A minibinder against an Actinomycetota transcriptional repressor

Target sequence: MVTRAYAVAVNLEVELRTHGYRVTTARRVVWNILSATGEHLTAPTITSRVHAVDPSINSASVYRALTLFAELGLVRESRYDDASTWEPFHDDAAIHLVCSECGQVMHHDTELVPRLRRAIQVTTDFAPDEIDVRVSGRCDHCPAESST

Starting binder, 75 residues: GLSMEQKKEKGKEKAVEAQKEDPDNPGKVSVSDFEIIDEKVEDGQLVFRIRSNNKKDKYYGRSFWVPLDKKDLEQ

Folding the sequences together gives this model.
């Protein structure tokens, strides 16, 4: 298994301009929050964090930015319970390592995910569109541990 | 408090405000340009799915979620 941190930032201005859109304050702030955190965030949580940065940003503009980013393939919406979570789009080569103590989500690139896809395709009649591998555990140097 | 019709009208007003700030579609818009096509409650917040029906709008036929904040629901 190969371990690396995924730290490559998408150039939002280039991506938006390529599709005929301009960077706005709302789009920049929403993108910065999503790309910096590693967490899967709901739209209300994103809105709260946007308002901590710039309280003048219309909450409807946050939702519009998320919709636009999803249409452009820059973010992924996942549905859980009665809410959607949002994250920057990642190719299927990454495993999500979720700390059950502090909630941090780390990305782990590995050739095992493409191999899993091929194994499923070879041994079954199923054609996977997406593979989402989440591993729950405890991160090293967990910030929540120091509270004990 | 507000009726559902009043809440929907507030959602359309909020869509107008958000679109006025959008440099990709600087044209004039009004509440009558928008139609509510869906609704949900997300984390206790009412959110409408609003579609643009103005043929001159860059976003014609597209839709976006629009949340109602606490202050949007106050009299």

The site spanned target helices carrying R27, P44, S59, A60, Y63, R64, T67 and E71, a loop from G20 to T24, and the strands and turn from E77 to W86. The binder met it with its first helix, its strands and several loops. All structures and outcomes here came from a prediction model rather than from measurement, and real binding may differ. Each variant was built on, and compared with, the best design so far, called the template.

The first variant was Q45R, in the binder's second strand, where glutamine had only grazed target P44 and Y63. Predicted binding was unchanged. The arginine brushed P44, and binder E42 lost its hydrogen bond to the target S84 backbone. With so little contact either way, the position probably contributed little, and the starting design stayed the template.

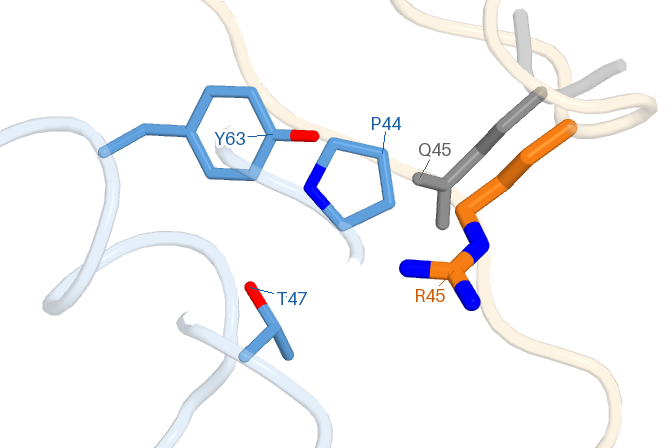
Q45R beside target P44, T47 and Y63, with the old side chain in gray, the new one in orange and target residues in blue. In every panel, a dashed line is a polar contact in that particular model; the text goes by what most predictions agree on, which may be fewer bonds.

P23K replaced a binder loop proline that rested against target R22 and T24. Computed binding went down sharply, and the model could no longer place the binder reliably. Proline restricts the backbone, so it may have held this loop in shape for the neighboring binder residues D22 and D24, both of which formed salt bridges.

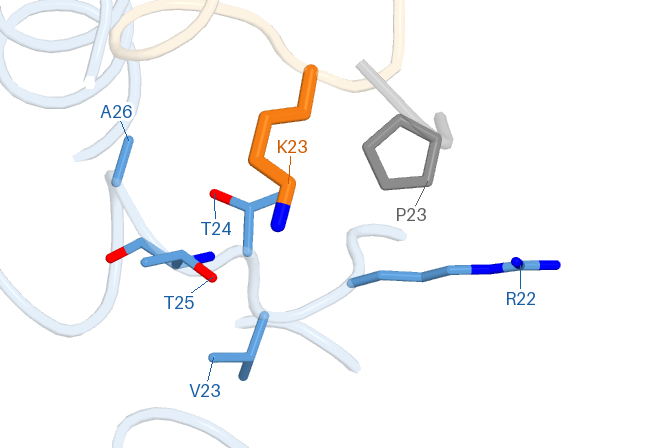
P23K laid onto the template's pose, near target R22, V23 and T24.

P67L changed a proline in the binder's third strand that sat against target S59, A60 and Y63. The variant was far inferior by the score, with no dependable docking arrangement. Leucine is also nonpolar, but it probably could not reproduce the compact ring's fit on the target helix or its hold on the backbone.

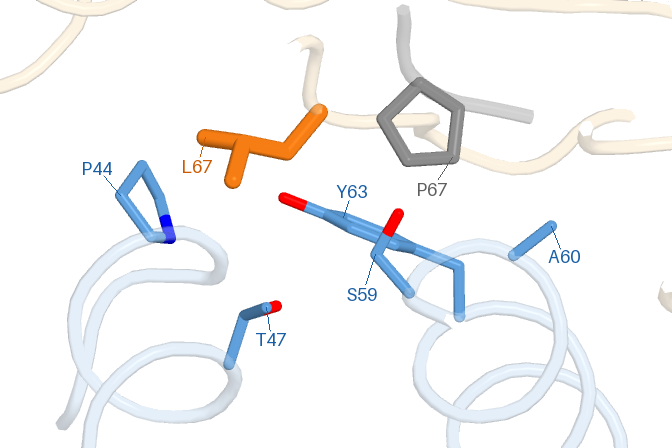
P67L with target S59, A60 and Y63.

In the same strand, R62H removed an arginine that hydrogen-bonded to target Y21 and formed a salt bridge with target E71. The prediction came out about level, and the swap was not kept. Histidine only just reached E71, which suggests that the arginine's polar contacts had added little, as is common for those exposed to water.

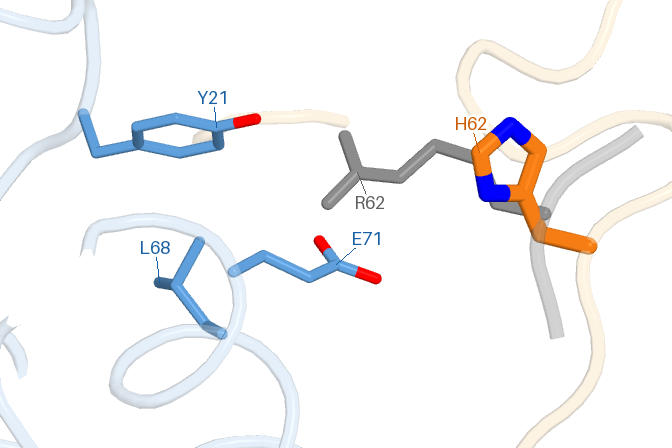
R62H with target Y21, L68 and E71.

Binder D24, in a loop, lay against target Y21, hydrogen-bonded to the R22 backbone and paired with the charge of R27. With D24L, predicted binding was greatly reduced and the binder's position became uncertain. Leucine has a similar branched shape but neither accepts hydrogen bonds nor carries charge, so the carboxylate was likely what this spot needed.

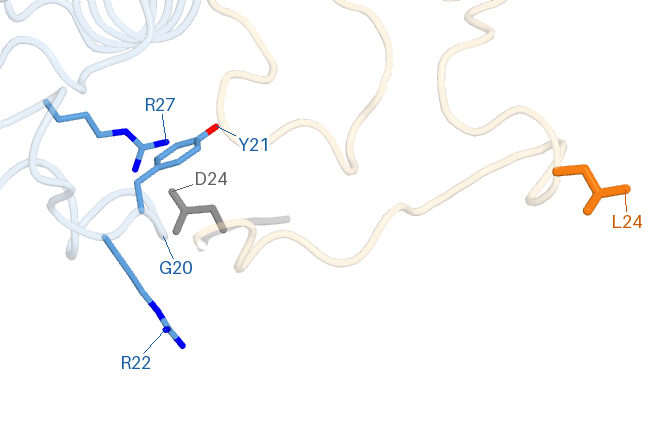
D24L laid onto the template's pose, near target Y21, R22 and R27.

K14R altered a lysine in the binder's first helix that hydrogen-bonded to target S59. Computed binding hardly moved, and the template kept its lysine. Arginine made only glancing contact with target N58 and A60, so the original hydrogen bond appeared dispensable.

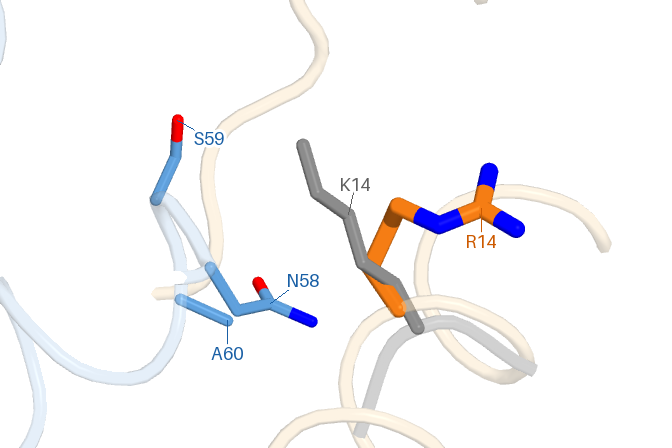
K14R with target N58, S59 and A60.

The next variant combined Q19R in the binder's first helix with Q45D in its second strand. Q19 had lightly touched target R64, and Q45 had skimmed target P44 and Y63. The pair came out behind in the prediction, without a trustworthy pose. An arginine beside R64 could have been repelled, but neither swap was tried alone, so the cause stayed open.

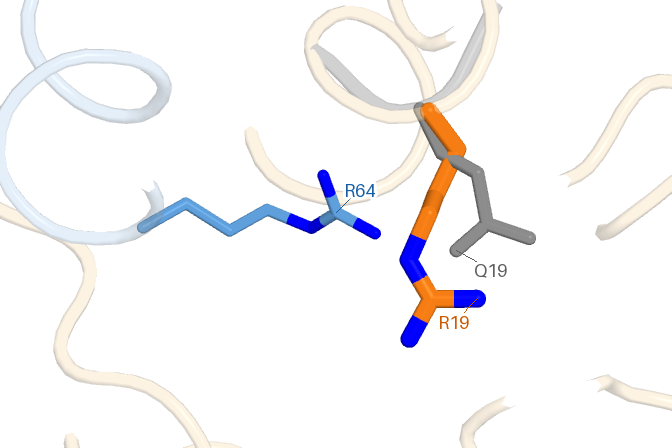
Q19R, one of the paired swaps, with target R64.

D43E lengthened an acidic residue in a binder loop, where aspartate had rested on target P44. Predicted binding was improved. Glutamate still lay against P44 and now also packed on and hydrogen-bonded to target T42. The extra methylene probably supplied the reach to the threonine, and this variant became the template.

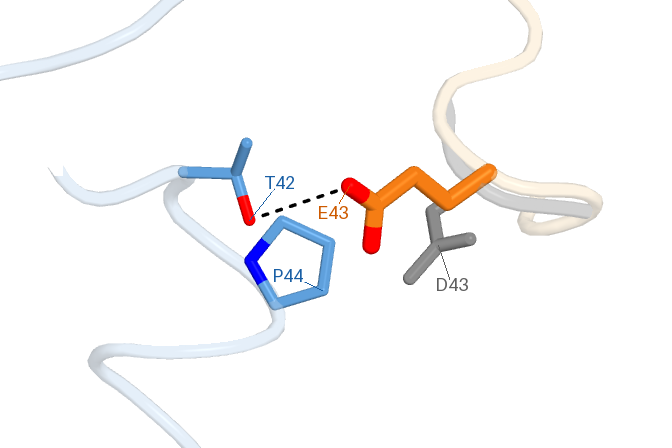
D43E with target T42 and P44.

D69E made the same change in the loop after the binder's third strand, where aspartate hydrogen-bonded to target S59. Computed binding went up. Glutamate kept the bond and added packing against S59, while binder K14 gained a backbone hydrogen bond with target N58 and binder V66 settled against target A60. The longer side chain seemed to seat this edge more closely, and the swap joined D43E in the template.

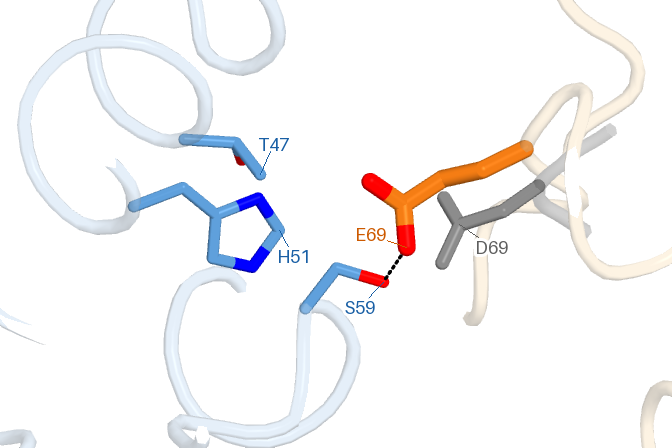
D69E with target T47, H51 and S59.

E39L fell in the binder's first strand, at a glutamate with no lasting target contact. It was much inferior by the score, and no reliable complex emerged. The contacts did not explain this, although an effect on the binder's own fold or surface charge was possible.

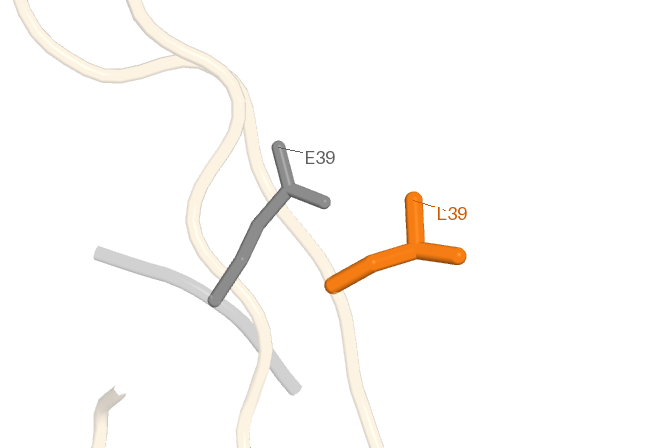
E39L laid onto the template's pose, with no target residue close enough to draw.

E39L was then paired with E42D in the same strand. Binder E42 lay against target P44 and A83 and hydrogen-bonded to Y63 and the S84 backbone. This variant came out far behind in the prediction, again with an unresolved placement. E39L had done as much alone, so the result said little about E42D.

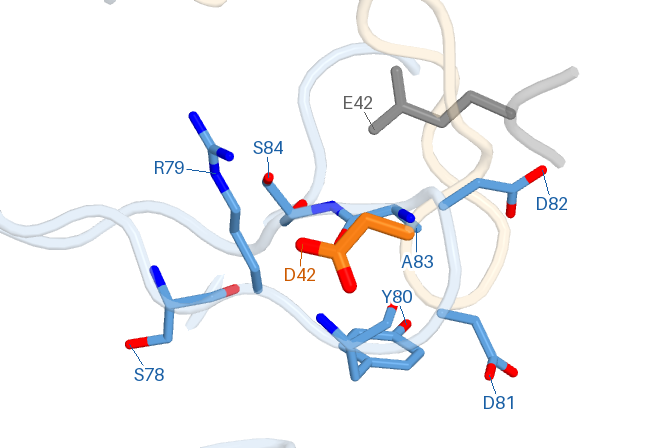
E42D from the pair with E39L, laid onto the template's pose near target R79, D82, A83 and S84.

Another variant joined E42D, at that same well-connected glutamate, to I50V, at a second-strand binder residue with no regular target contact. Predicted binding was essentially unchanged, and neither swap was carried forward. Aspartate preserved the glutamate's contacts, and valine stayed clear of the target. Binder K40 gained a salt bridge to target E77 and a hydrogen bond to S84, and binder E43 made a backbone hydrogen bond with target D82. Those gains may have been offset as binder K14, E43 and K58 lost contact with target N58, P44 and Y21, respectively.

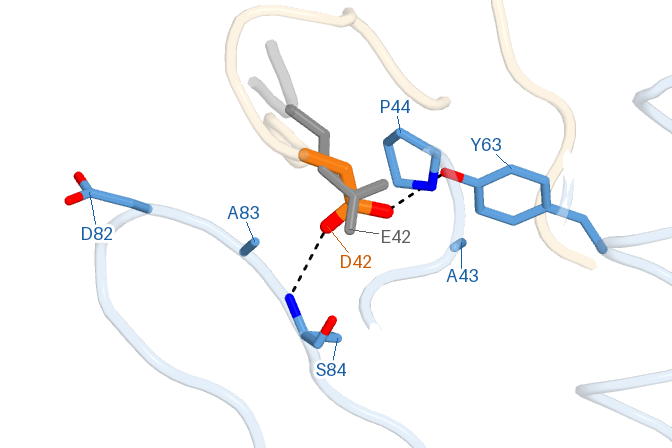
E42D from the pair with I50V, with target P44, Y63, A83 and S84.

A18V enlarged an alanine in the binder's first helix that sat against target A60. Computed binding fell steeply, leaving no credible pose. There may have been room for only a methyl group against the target helix, and valine's branched side chain also suits helices less well.

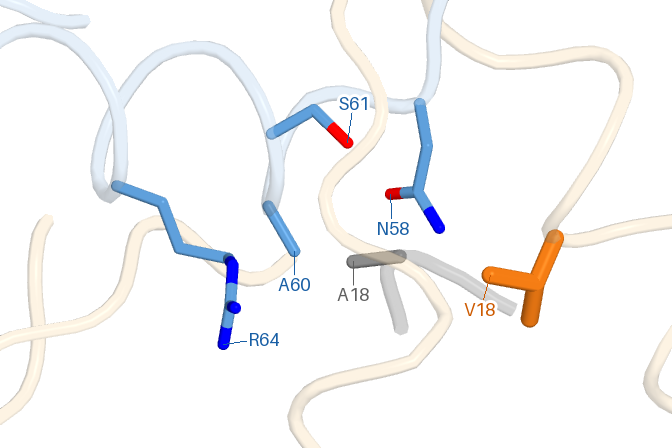
A18V laid onto the template's pose, near target N58, A60, S61 and R64.

A18V was next combined with V41T, at a first-strand binder valine that skimmed target D82. Predicted binding was heavily reduced, and the model did not settle on an arrangement. The A18V swap was enough to account for this, leaving the effect of threonine unknown.

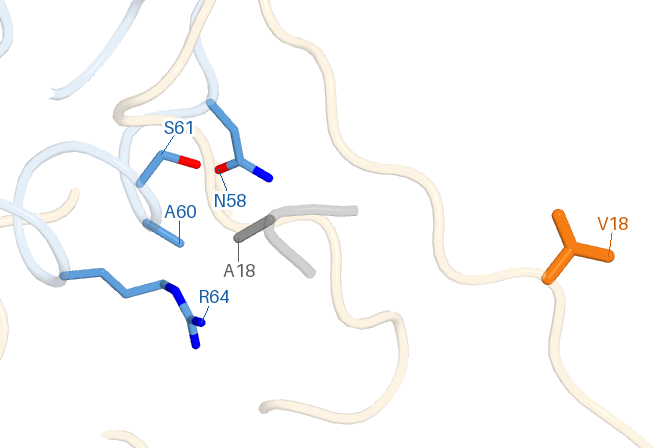
A18V from the pair with V41T, laid onto the template's pose near target A60, S61 and R64.

P67V put valine in place of the binder proline lying on target S59, A60 and Y63. The variant finished far behind in the prediction and could not be docked with confidence. Since valine is close to proline in size and fared like leucine, the ring's shape or backbone constraint probably mattered more than bulk.

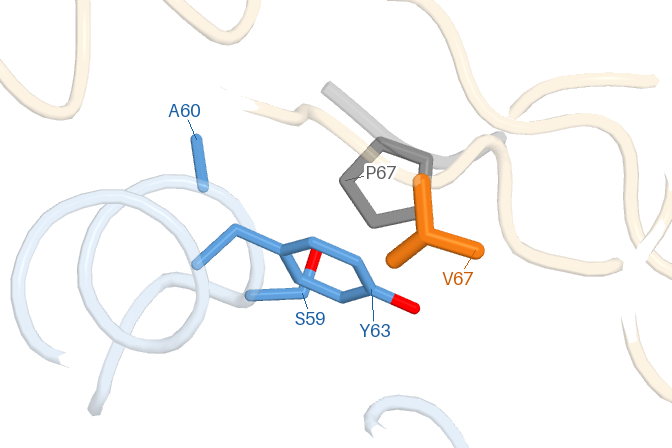
P67V with target S59, A60 and Y63.

Q6E, at a first-helix binder position with no steady target contact, was tried together with E42D, at the glutamate touching target P44, Y63, A83 and S84. The pair was superior by the score and became the template. E6 remained off the interface, while D42 kept both hydrogen bonds and packed on P44 and Y63. Binder D38 gained a salt bridge to target R79, binder E39 a backbone hydrogen bond with R79, and binder K40 a salt bridge to target E77. Binder K14 let go of target N58 and S59, and binder A18 left target A60. The shorter acid may have drawn the first strand closer, while added negative charge may have suited the arginine-rich site. E42D with I50V had made no difference, however, and neither swap was isolated, so the credit belonged to the pair.

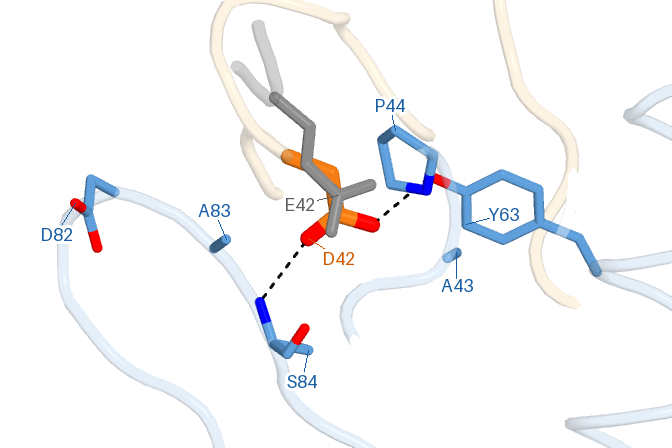
E42D from the pair with Q6E, with target P44, Y63, A83 and S84.

Q19L and V41T were then made together. Binder Q19 had just touched target R64, and binder V41 had brushed target D81, D82 and A83. Computed binding went down. Leucine packed on R64, and T41 made a backbone hydrogen bond with target R79. Binder D42 paired with R79 and binder K14 regained target S59, but binder D38 and E39 lost R79, D42 stopped packing on target Y63, and binder K40 came close to R79's like charge. This rearrangement may have cost more than it gained, though it could not be assigned to either swap.

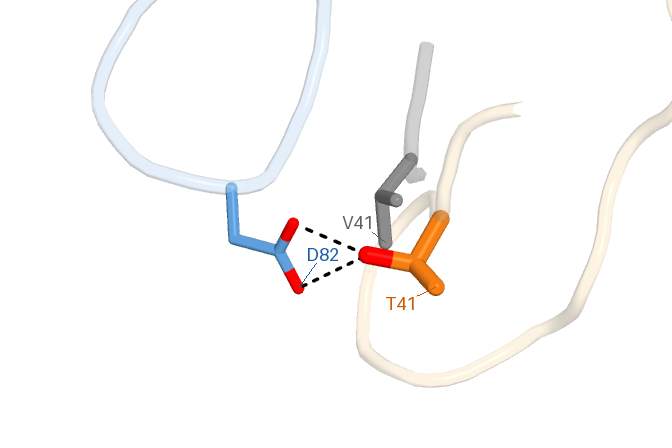
V41T from the pair with Q19L, with target D82.

A18V was tried on the updated template, where binder A18 now rested against target R64. It proved far inferior by the score, with no reliable placement. Valine thus fared poorly whichever target residue the alanine had faced, consistent with a tight fit or a cost to the binder helix.

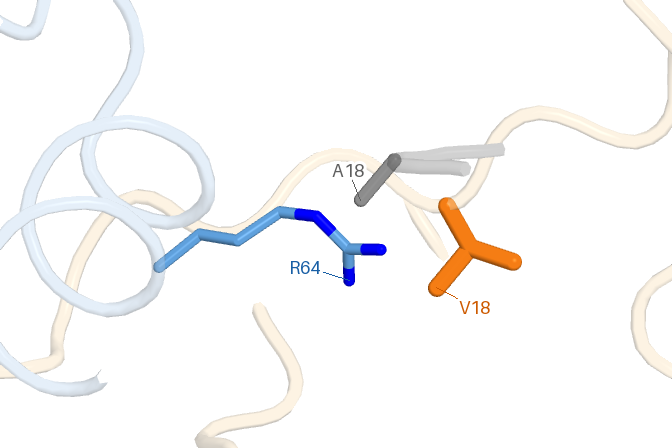
A18V laid onto the updated template's pose, near target R64.

K8I replaced a lysine in the binder's first helix that made no consistent target contact. Predicted binding was reduced. Isoleucine did not engage the target either, yet binder K14, A18 and E21 picked up target S59, A60 and S61, respectively. Meanwhile binder D38 and E39 lost target R79, and binder D42 lost its packing on target Y63. The same losses had accompanied Q19L with V41T, suggesting that these strand contacts mattered, though how this swap disturbed them was unclear.

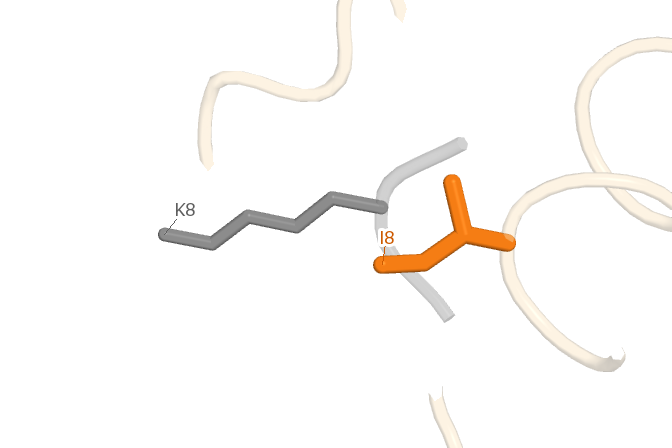
K8I, with no target residue close enough to draw.

The best design overall carried Q6E, E42D, D43E and D69E. It was far superior to the start by the score, and its interface was predicted with confidence.

Final binder: GLSMEEKKEKGKEKAVEAQKEDPDNPGKVSVSDFEIIDEKVDEGQLVFRIRSNNKKDKYYGRSFWVPLEKKDLEQ

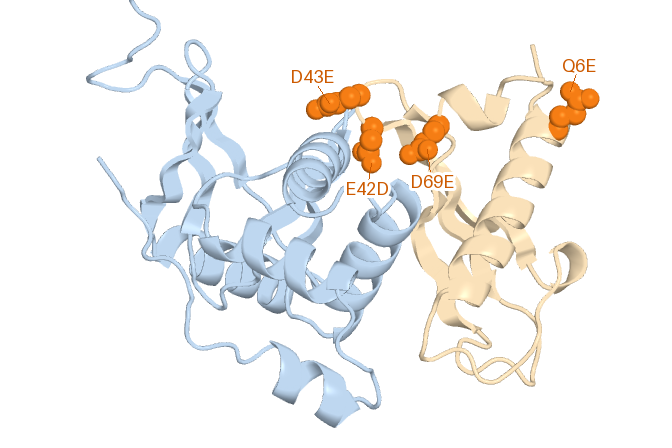
The final complex, with the target in pale blue, the binder in pale orange and the side chains that differ from the start as orange spheres.

The predictions favored a binder that met this target's arginines with acids: D24 at target R27 and, in the final model, D22 at target R64 and D38 at target R79. They favored glutamate over aspartate at binder positions 43 and 69, reaching target T42 and S59. Either acid at binder position 42 bonded to target Y63 and the S84 backbone, with aspartate coming out ahead only alongside Q6E. Binder K40 and R49 answered target E77 and E71, while binder V47, F64 and W65 covered the helix face around target Y63, R64 and T67, although none of these was varied.

The predictions also favored keeping binder P23 and P67 as prolines and A18 as a small alanine. They went against hydrophobic replacements at binder D24, E39 and K8, even though the last two had no steady target contact when swapped. Binder positions 14, 45 and 62 tolerated the polar alternatives tried singly, but offered no predicted gain.